A binder for this site on a glyoxalase family protein from Dikarya has to match a surface, formed mostly by loops, where nonpolar prolines and alanines lie among charged side chains and exposed backbone. Covering the nonpolar groups sheds water favorably, but any polar group buried with them needs a new partner. The variants compared here derive from a helical minibinder of 94 residues. All structures and outcomes come from computation, and none from measurement.

Target sequence: MPLITGIAHVNLTVPPGTLEQAASFYEGTLGLTRAPVPALQKDSLAWFDITPGEQQIHVSTNCSTKNDPKASRHPCFKLESPEKLAELREKIWAHFEKKDEASPSEADKPGAENSGAKGVEYPTRFFARDYAGNRLEFSL

Starting binder: GLASSRRYGALERELEAAREALERAIARMPPGPNKRHAQRLLRRLRRTLGMFKEYSRQVLAQPGDLTASQRAVLDRYAAYMRRLARLAIAVINQ

The predicted pose of the binder on its target:
Amino acid sequence: MPLITGIAHVNLTVPPGTLEQAASFYEGTLGLTRAPVPALQKDSLAWFDITPGEQQIHVSTNCSTKNDPKASRHPCFKLESPEKLAELREKIWAHFEKKDEASPSEADKPGAENSGAKGVEYPTRFFARDYAGNRLEFSL
Amino acid sequence: GLASSRRYGALERELEAAREALERAIARMPPGPNKRHAQRLLRRLRRTLGMFKEYSRQVLAQPGDLTASQRAVLDRYAAYMRRLARLAIAVINQ
Repeated sequence: MPLITGIAHVNLTVPPGTLEQAASFYEGTLGLTRAPVPALQKDSLAWFDITPGEQQIHVSTNCSTKNDPKASRHPCFKLESPEKLAELREKIWAHFEKKDEASPSEADKPGAENSGAKGVEYPTRFFARDYAGNRLEFSL
Repeated sequence: GLASSRRYGALERELEAAREALERAIARMPPGPNKRHAQRLLRRLRRTLGMFKEYSRQVLAQPGDLTASQRAVLDRYAAYMRRLARLAIAVINQ
């Protein structure tokens, strides 16, 4: 049995004062469940369950307000079926087209090629960037 | 105030009872992935209950009624714990 048993969370940085924008995207569009944070940090942190009781996305405003919009590092979220992957891609694209302050800054258009490397070795997948420039991958 | 103390005291007792019931039910589960998953849900619930109790103690010790913001924090802790309990029950019943 390996000593490491999984990823507990991935931390992403967003600009100060934008936690409700983060919730609009991560809870509202991605469908993650907002989880409690320590009470004294409610204005600087937002946590979202990917799988309740397991993995989370942690969003912090206590860092730089600038992410490199070309950075390639990213978490990859797993989806259970091609149908659910396609459904999420449509929801992210719809939010991209809204052009509100929580809209992703980049989103792979449904029906187009994804914005990642090509090859039969790669699972079905697509990419986006949140409003703060954090790159995200979604995959079978 | 006194009304807030009664409300959140009752809520704490409800959540503790739920935690205890889940502990007993999980202890009876056969070893395996379902038991491990239920144990992780319970661990998250216990941690959240600790945060609820600590924050409740701090804000109720001060004079006056709780602010809307303080009540929202306590209510969100409770709602999250109830969700974890429902999920744990579902795992136990698989």

At the start, binder helix 2 presents H37, R40, L41 and R44 to the target segment from D49 to Q56, and M51 and Y55 to target P38 and A39. Helix 3 adds Y77, Y80, R83 and L87. Each mutant is made from and compared with the current lead, initially this starting design, and every edit is to the binder.

As a result of R44K, predicted affinity decreases sharply. On helix 2, the arginine forms a salt bridge with target D49, lies against G53 and Q56, and hydrogen bonds to the E54 backbone. Lysine keeps the charge, yet the mutant cannot be placed reliably on the target. Lysine may fit poorly where a flat guanidinium group sits, although this does not show that arginine is required.

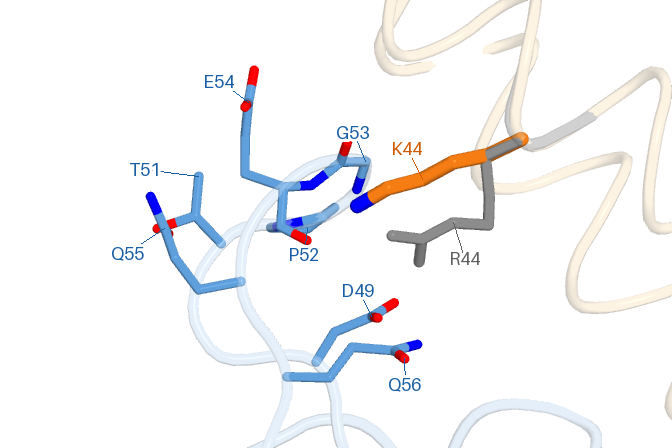
R44K laid onto the earlier pose, with the old side chain gray, the new one orange, and target residues including D49, G53, E54 and Q56 blue. Here and below, any dashes link polar atoms that lie close in one sampled model; some don't hold up in repeat predictions, and the text doesn't count them.

Assuming the binder acquires M51V, the complex is predicted to be much less stable. The methionine reaches from helix 2 to target P38, whereas valine leaves the binding geometry uncertain. Its short, branched side chain probably cannot span the gap, and it is also less suited to a helix.

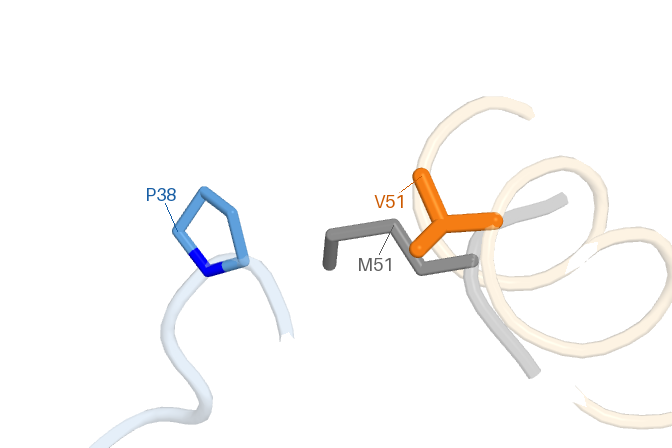
M51V beside target P38.

Taken alone, the H37E mutant is expected to bind far less tightly than the current lead. The helix 2 histidine rests against target E54 and hydrogen bonds to it. Glutamate would put two carboxylates side by side, and their repulsion may explain why no dependable complex emerges.

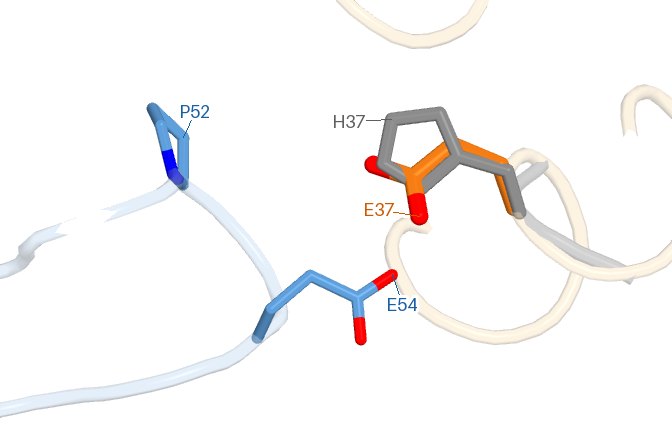
H37E overlaid on the earlier pose, with target P52 and E54.

The pair L41A and L87N is expected to weaken the complex greatly. These leucines converge on target P52 from helices 2 and 3, and the mutant has no well-defined placement. Small alanine and polar asparagine both plausibly cover the proline ring less well, but their effects cannot be separated.

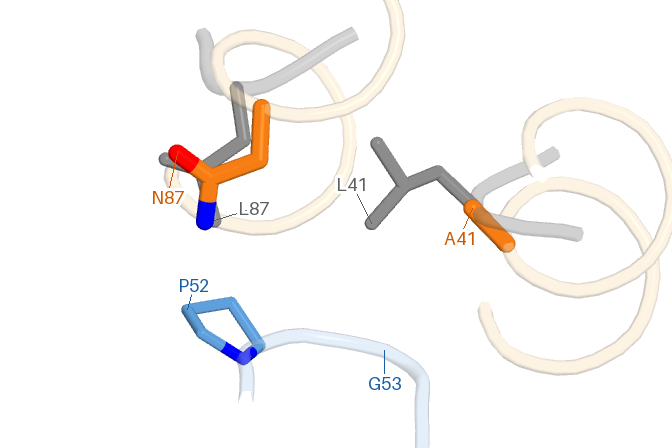
L41A and L87N near target P52 and G53.

As a result of L41K and L84Q, computed affinity falls steeply. Binder L41 contacts target P52, while L84 on helix 3 only grazes G53. The edits bring a charge and an amide into this nonpolar contact, and no convincing arrangement is found. The cost of stripping water from either group could be responsible.

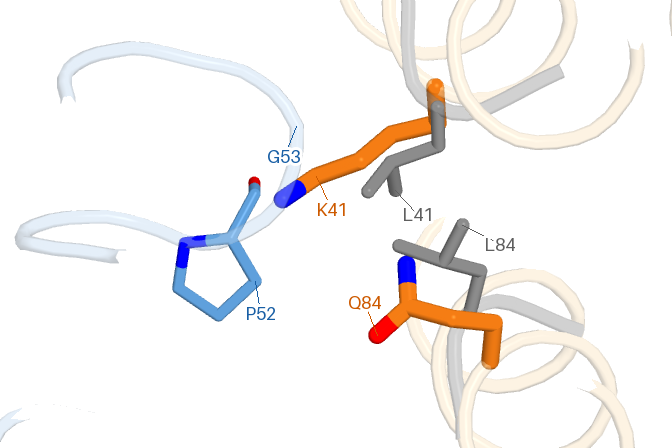
L41K and L84Q superimposed on the earlier pose, with target P52 and G53.

With Y77T, the modelled complex is about as stable as before. The helix 3 tyrosine lies on target P36 and hydrogen bonds to the backbone of V37 and A39. Threonine retains only the proline contact, and elsewhere binder H37 loses its packing against target E54. The backbone hydrogen bonds thus appear dispensable here, but with no gain the current lead keeps Y77.

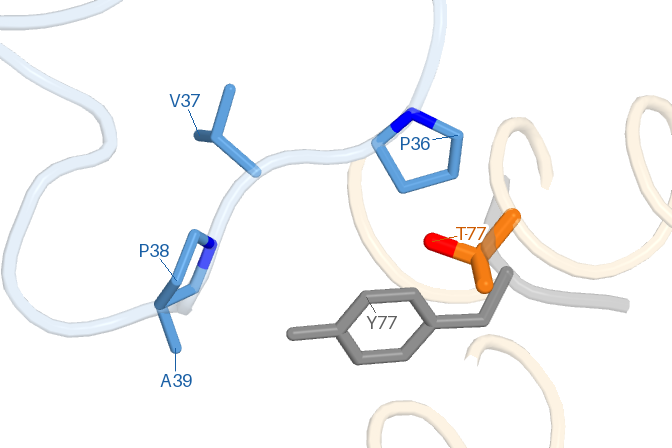
Y77T alongside target P36, V37, P38 and A39.

Taken together, Y55R and Y80E are predicted to make binding much looser. Binder Y55 on helix 2 covers target A39, while Y80 on helix 3 contacts target A35, P36 and D49 and hydrogen bonds to that aspartate. The mutant docks without certainty. A glutamate facing D49 is likely repulsive, and arginine may suit A39 poorly, so either edit could account for the loss.

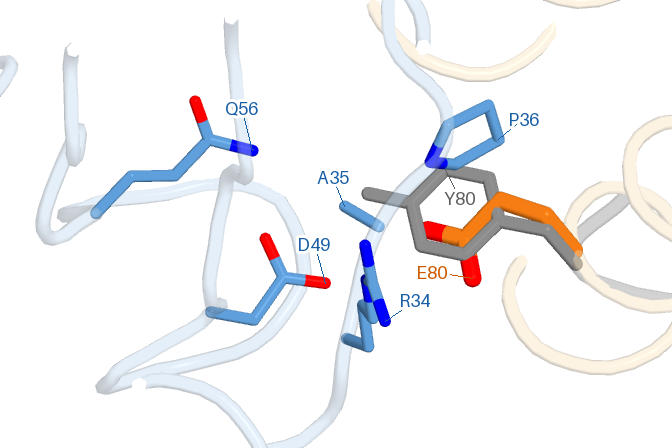
Y80E laid onto the earlier pose, with target residues including A35, P36 and D49.

L2S with P33E is expected to leave the complex essentially unchanged. Position 2 on helix 1 and position 33 on helix 2 make no lasting contact with the target before or after the edits, which probably explains the tolerance. Neither edit is retained.

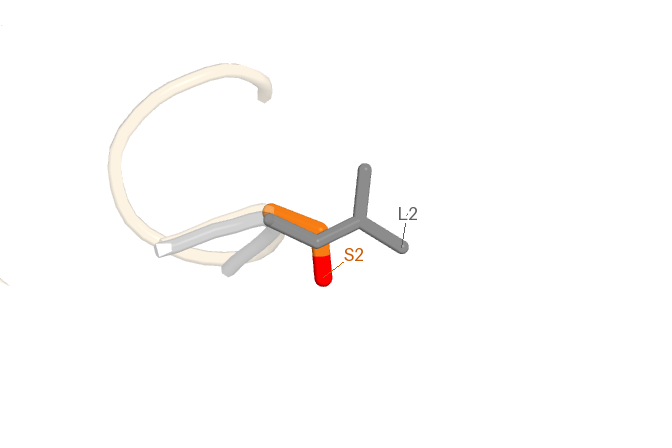
L2S, with no target residue near enough to be drawn.

As a result of R40W, predicted affinity drops substantially. The helix 2 arginine runs along target E54 and forms a salt bridge with it. Tryptophan replaces a flexible cation with a rigid, neutral ring, and the model no longer settles on a complex. Lost charge pairing, added bulk or both may be the cause.

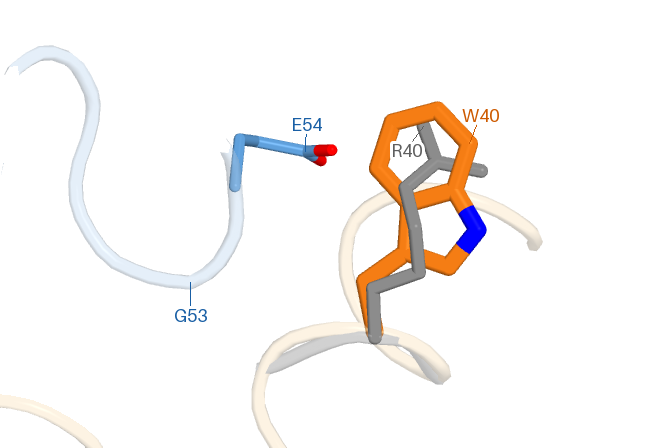
R40W overlaid on the earlier pose, with target G53 and E54.

If the binder instead acquires R40E, the complex is predicted to be far less stable. The salt bridge to target E54 would give way to a meeting of like charges, and the placement is again unreliable. Together with the tryptophan result, this suggests that the positive charge at binder position 40 matters.

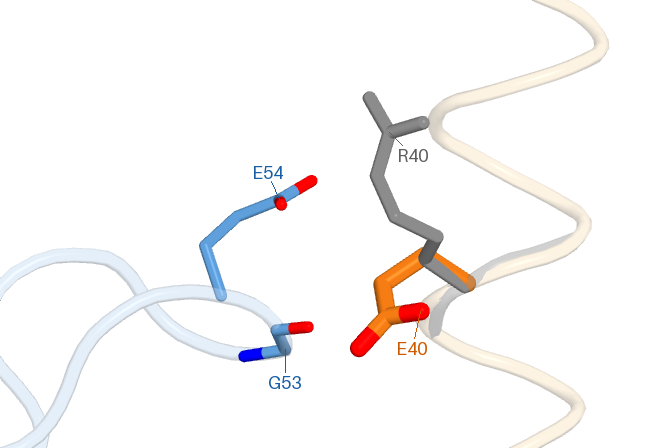
R40E overlaid on the earlier pose, with target G53 and E54.

The mutant carrying H37R and L87E is expected to bind much less tightly than the current lead. It gives up the histidine that hydrogen bonds to target E54 and a leucine that covers target P52, and yields no trustworthy structure. Arginine could in principle pair with E54, but it may be too long, or glutamate beside the proline may outweigh any benefit. Neither edit is isolated.

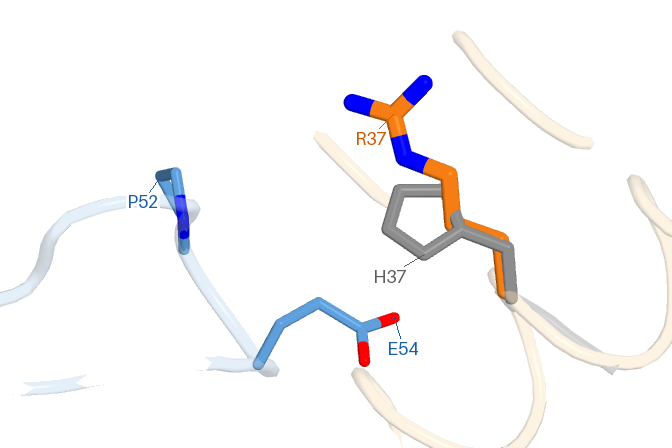
H37R superimposed on the earlier pose, with target P52 and E54.

R44S with R76K is expected to leave the strength of the complex about the same. Serine gives up the arginine's links to target D49, E54 and Q56 and only brushes G53. On helix 3, lysine loses the marginal contact of R76 with target P36. The contacts do not explain why this pair is tolerated when R44K is not. The starting design remains the current lead.

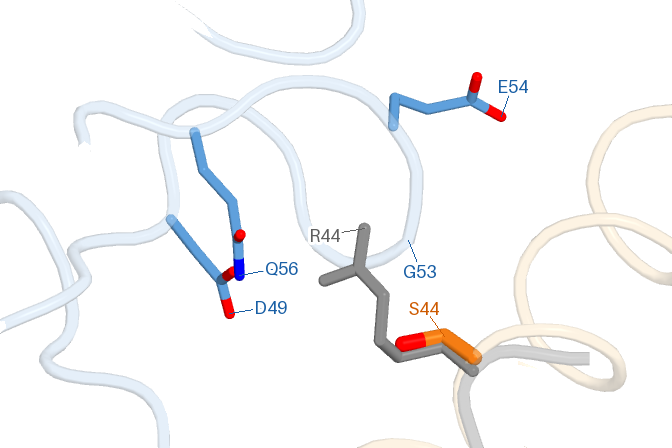
R44S with target D49, G53, E54 and Q56.

As a result of Y55I, computed affinity decreases greatly. The tyrosine on helix 2 lies against target A39, and with isoleucine the bound arrangement becomes doubtful. Nonpolar character alone therefore seems insufficient, and the reach or flat face of the ring may be what counts.

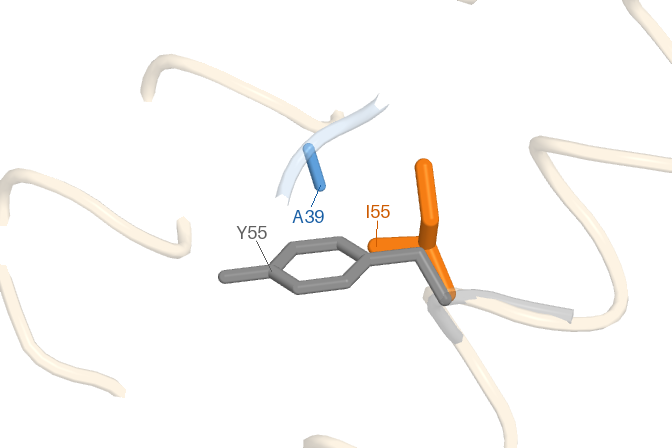
Y55I laid onto the earlier pose, beside target A39.

Assuming the binder acquires V73D, the complex is predicted to be more stable. Valine on helix 3 makes only glancing contact with target A39 and K42, whereas aspartate forms a salt bridge with K42. The gain likely comes from giving this loop lysine a complementary charge at a position that previously offered it little. This mutant becomes the current lead.

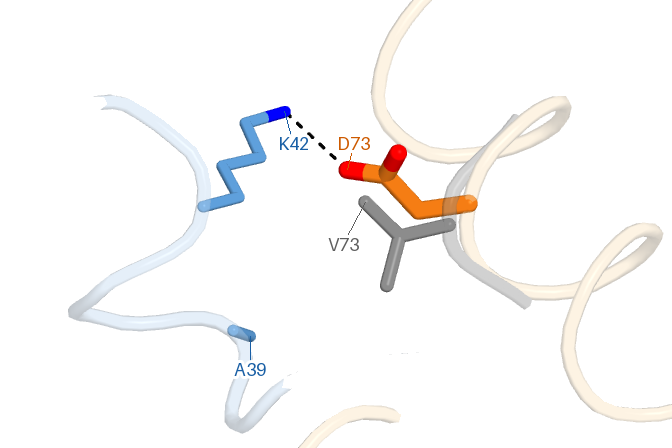
V73D with target A39 and K42.

Added alone to the current lead, R44G is expected to leave binding about as tight. The salt bridge to target D49 and the contacts with E54 and Q56 disappear, leaving a faint touch on G53, while binder M51 gains contact with target W47. That contact may compensate, but glycine and serine both suggest that the arginine contributes little net benefit, perhaps because removing water from its charge is costly. The edit is not carried forward.

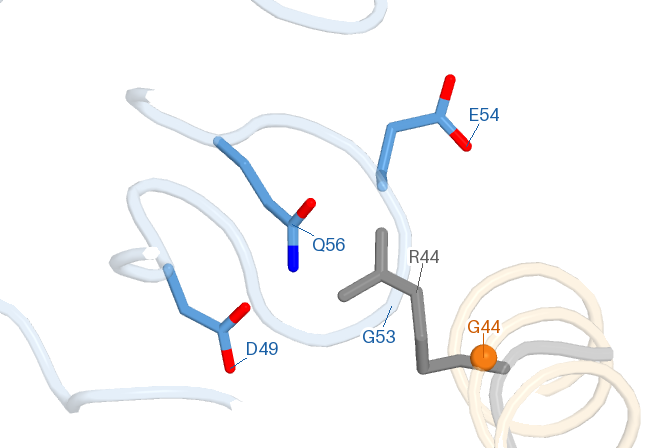
R44G with target D49, G53, E54 and Q56.

L41M is expected to strengthen the complex. Methionine on helix 2 covers target P52 as leucine does, and in addition binder H37 now hydrogen bonds to the P52 backbone and binder L84 settles against that proline. A flexible, still nonpolar side chain may let its neighbors close around the loop. The edit joins V73D in the current lead.

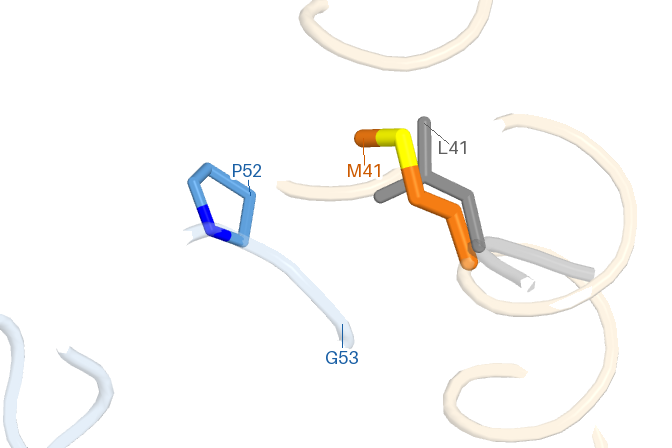
L41M near target P52 and G53.

As a result of M51F and Q58L, both on helix 2, predicted affinity increases. In the current lead M51 contacts target P36, V37 and P38, whereas phenylalanine meets V37, P38 and the strand residue W47. Q58 has no persistent partner, but leucine reaches target L40. Elsewhere, hydrogen bonds form from binder S69 to target K42 and from binder Y77 to the target A39 backbone. Binder T48 loses contact with target P36, and binder Y80 and R83 with target T33. Broader nonpolar burial plausibly outweighs these losses, though neither edit can be credited alone. Both are kept.

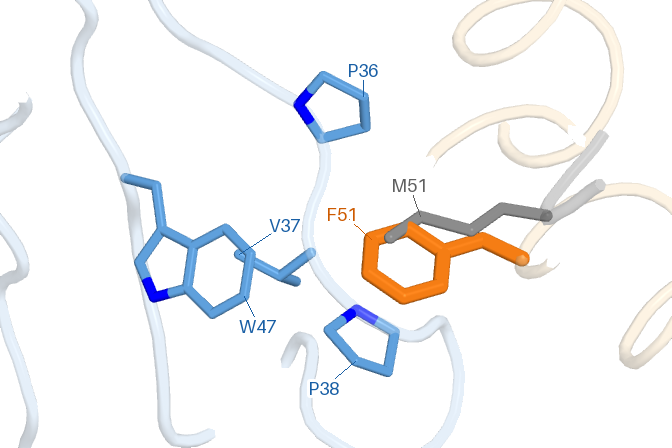
M51F among target P36, V37, P38 and W47.

If the binder acquires M41L and R47Q, the modelled complex is more stable. The restored leucine still covers target P52. Also on helix 2, R47 skims target W47 and Q56, and glutamine skims only W47. Binder H37 gains a hydrogen bond to target E54, while binder Y80 stops packing against target D49. Since L41M is favorable by itself in an earlier background, R47Q may supply the benefit, but no mutant isolates it and the contacts offer no clear explanation. Both edits are carried forward.

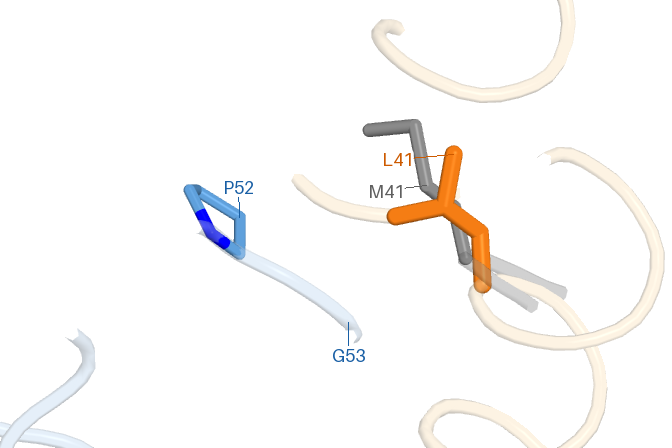
M41L near target P52 and G53.

This mutant is the best of the series and differs from the start by R47Q, M51F, Q58L and V73D. It is predicted to bind far better than the starting design, and its interface is modelled with confidence.

Final binder: GLASSRRYGALERELEAAREALERAIARMPPGPNKRHAQRLLRRLRQTLGFFKEYSRLVLAQPGDLTASQRADLDRYAAYMRRLARLAIAVINQ

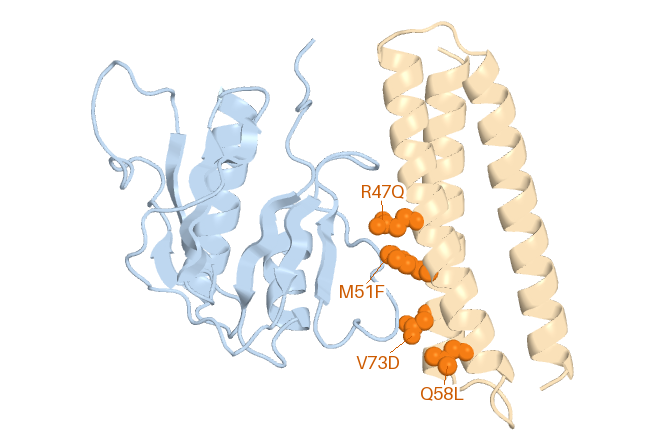
The whole final complex, with the target pale blue, the binder pale orange, and side chains that differ from the start as orange spheres.

The predictions favor a binder that covers both proline-bearing loops of the target with nonpolar side chains and matches the charges beside them. At target E54, they favor a hydrogen-bonding histidine at binder position 37 and a positively charged arginine at 40. Around target P52, they favor leucine or methionine at binder position 41, supported by L87 and perhaps L84, although those two are edited only in pairs. Along target A35 to L40, they favor aromatic rings at binder positions 55 and 80, with Y80 also hydrogen bonding to target D49, and the combination of binder F51 and L58, which extends coverage to target W47 and L40. An aspartate at binder position 73 complements target K42.

The predictions disfavor acidic residues facing target E54 and probably D49, tryptophan at binder position 40, small or polar replacements for the leucines around target P52, and short, branched side chains at binder positions 51 and 55. Binder R44 and Y77 are more negotiable than their contacts suggest: threonine is tolerated at 77, and serine or glycine at 44, although lysine there is strongly disfavored.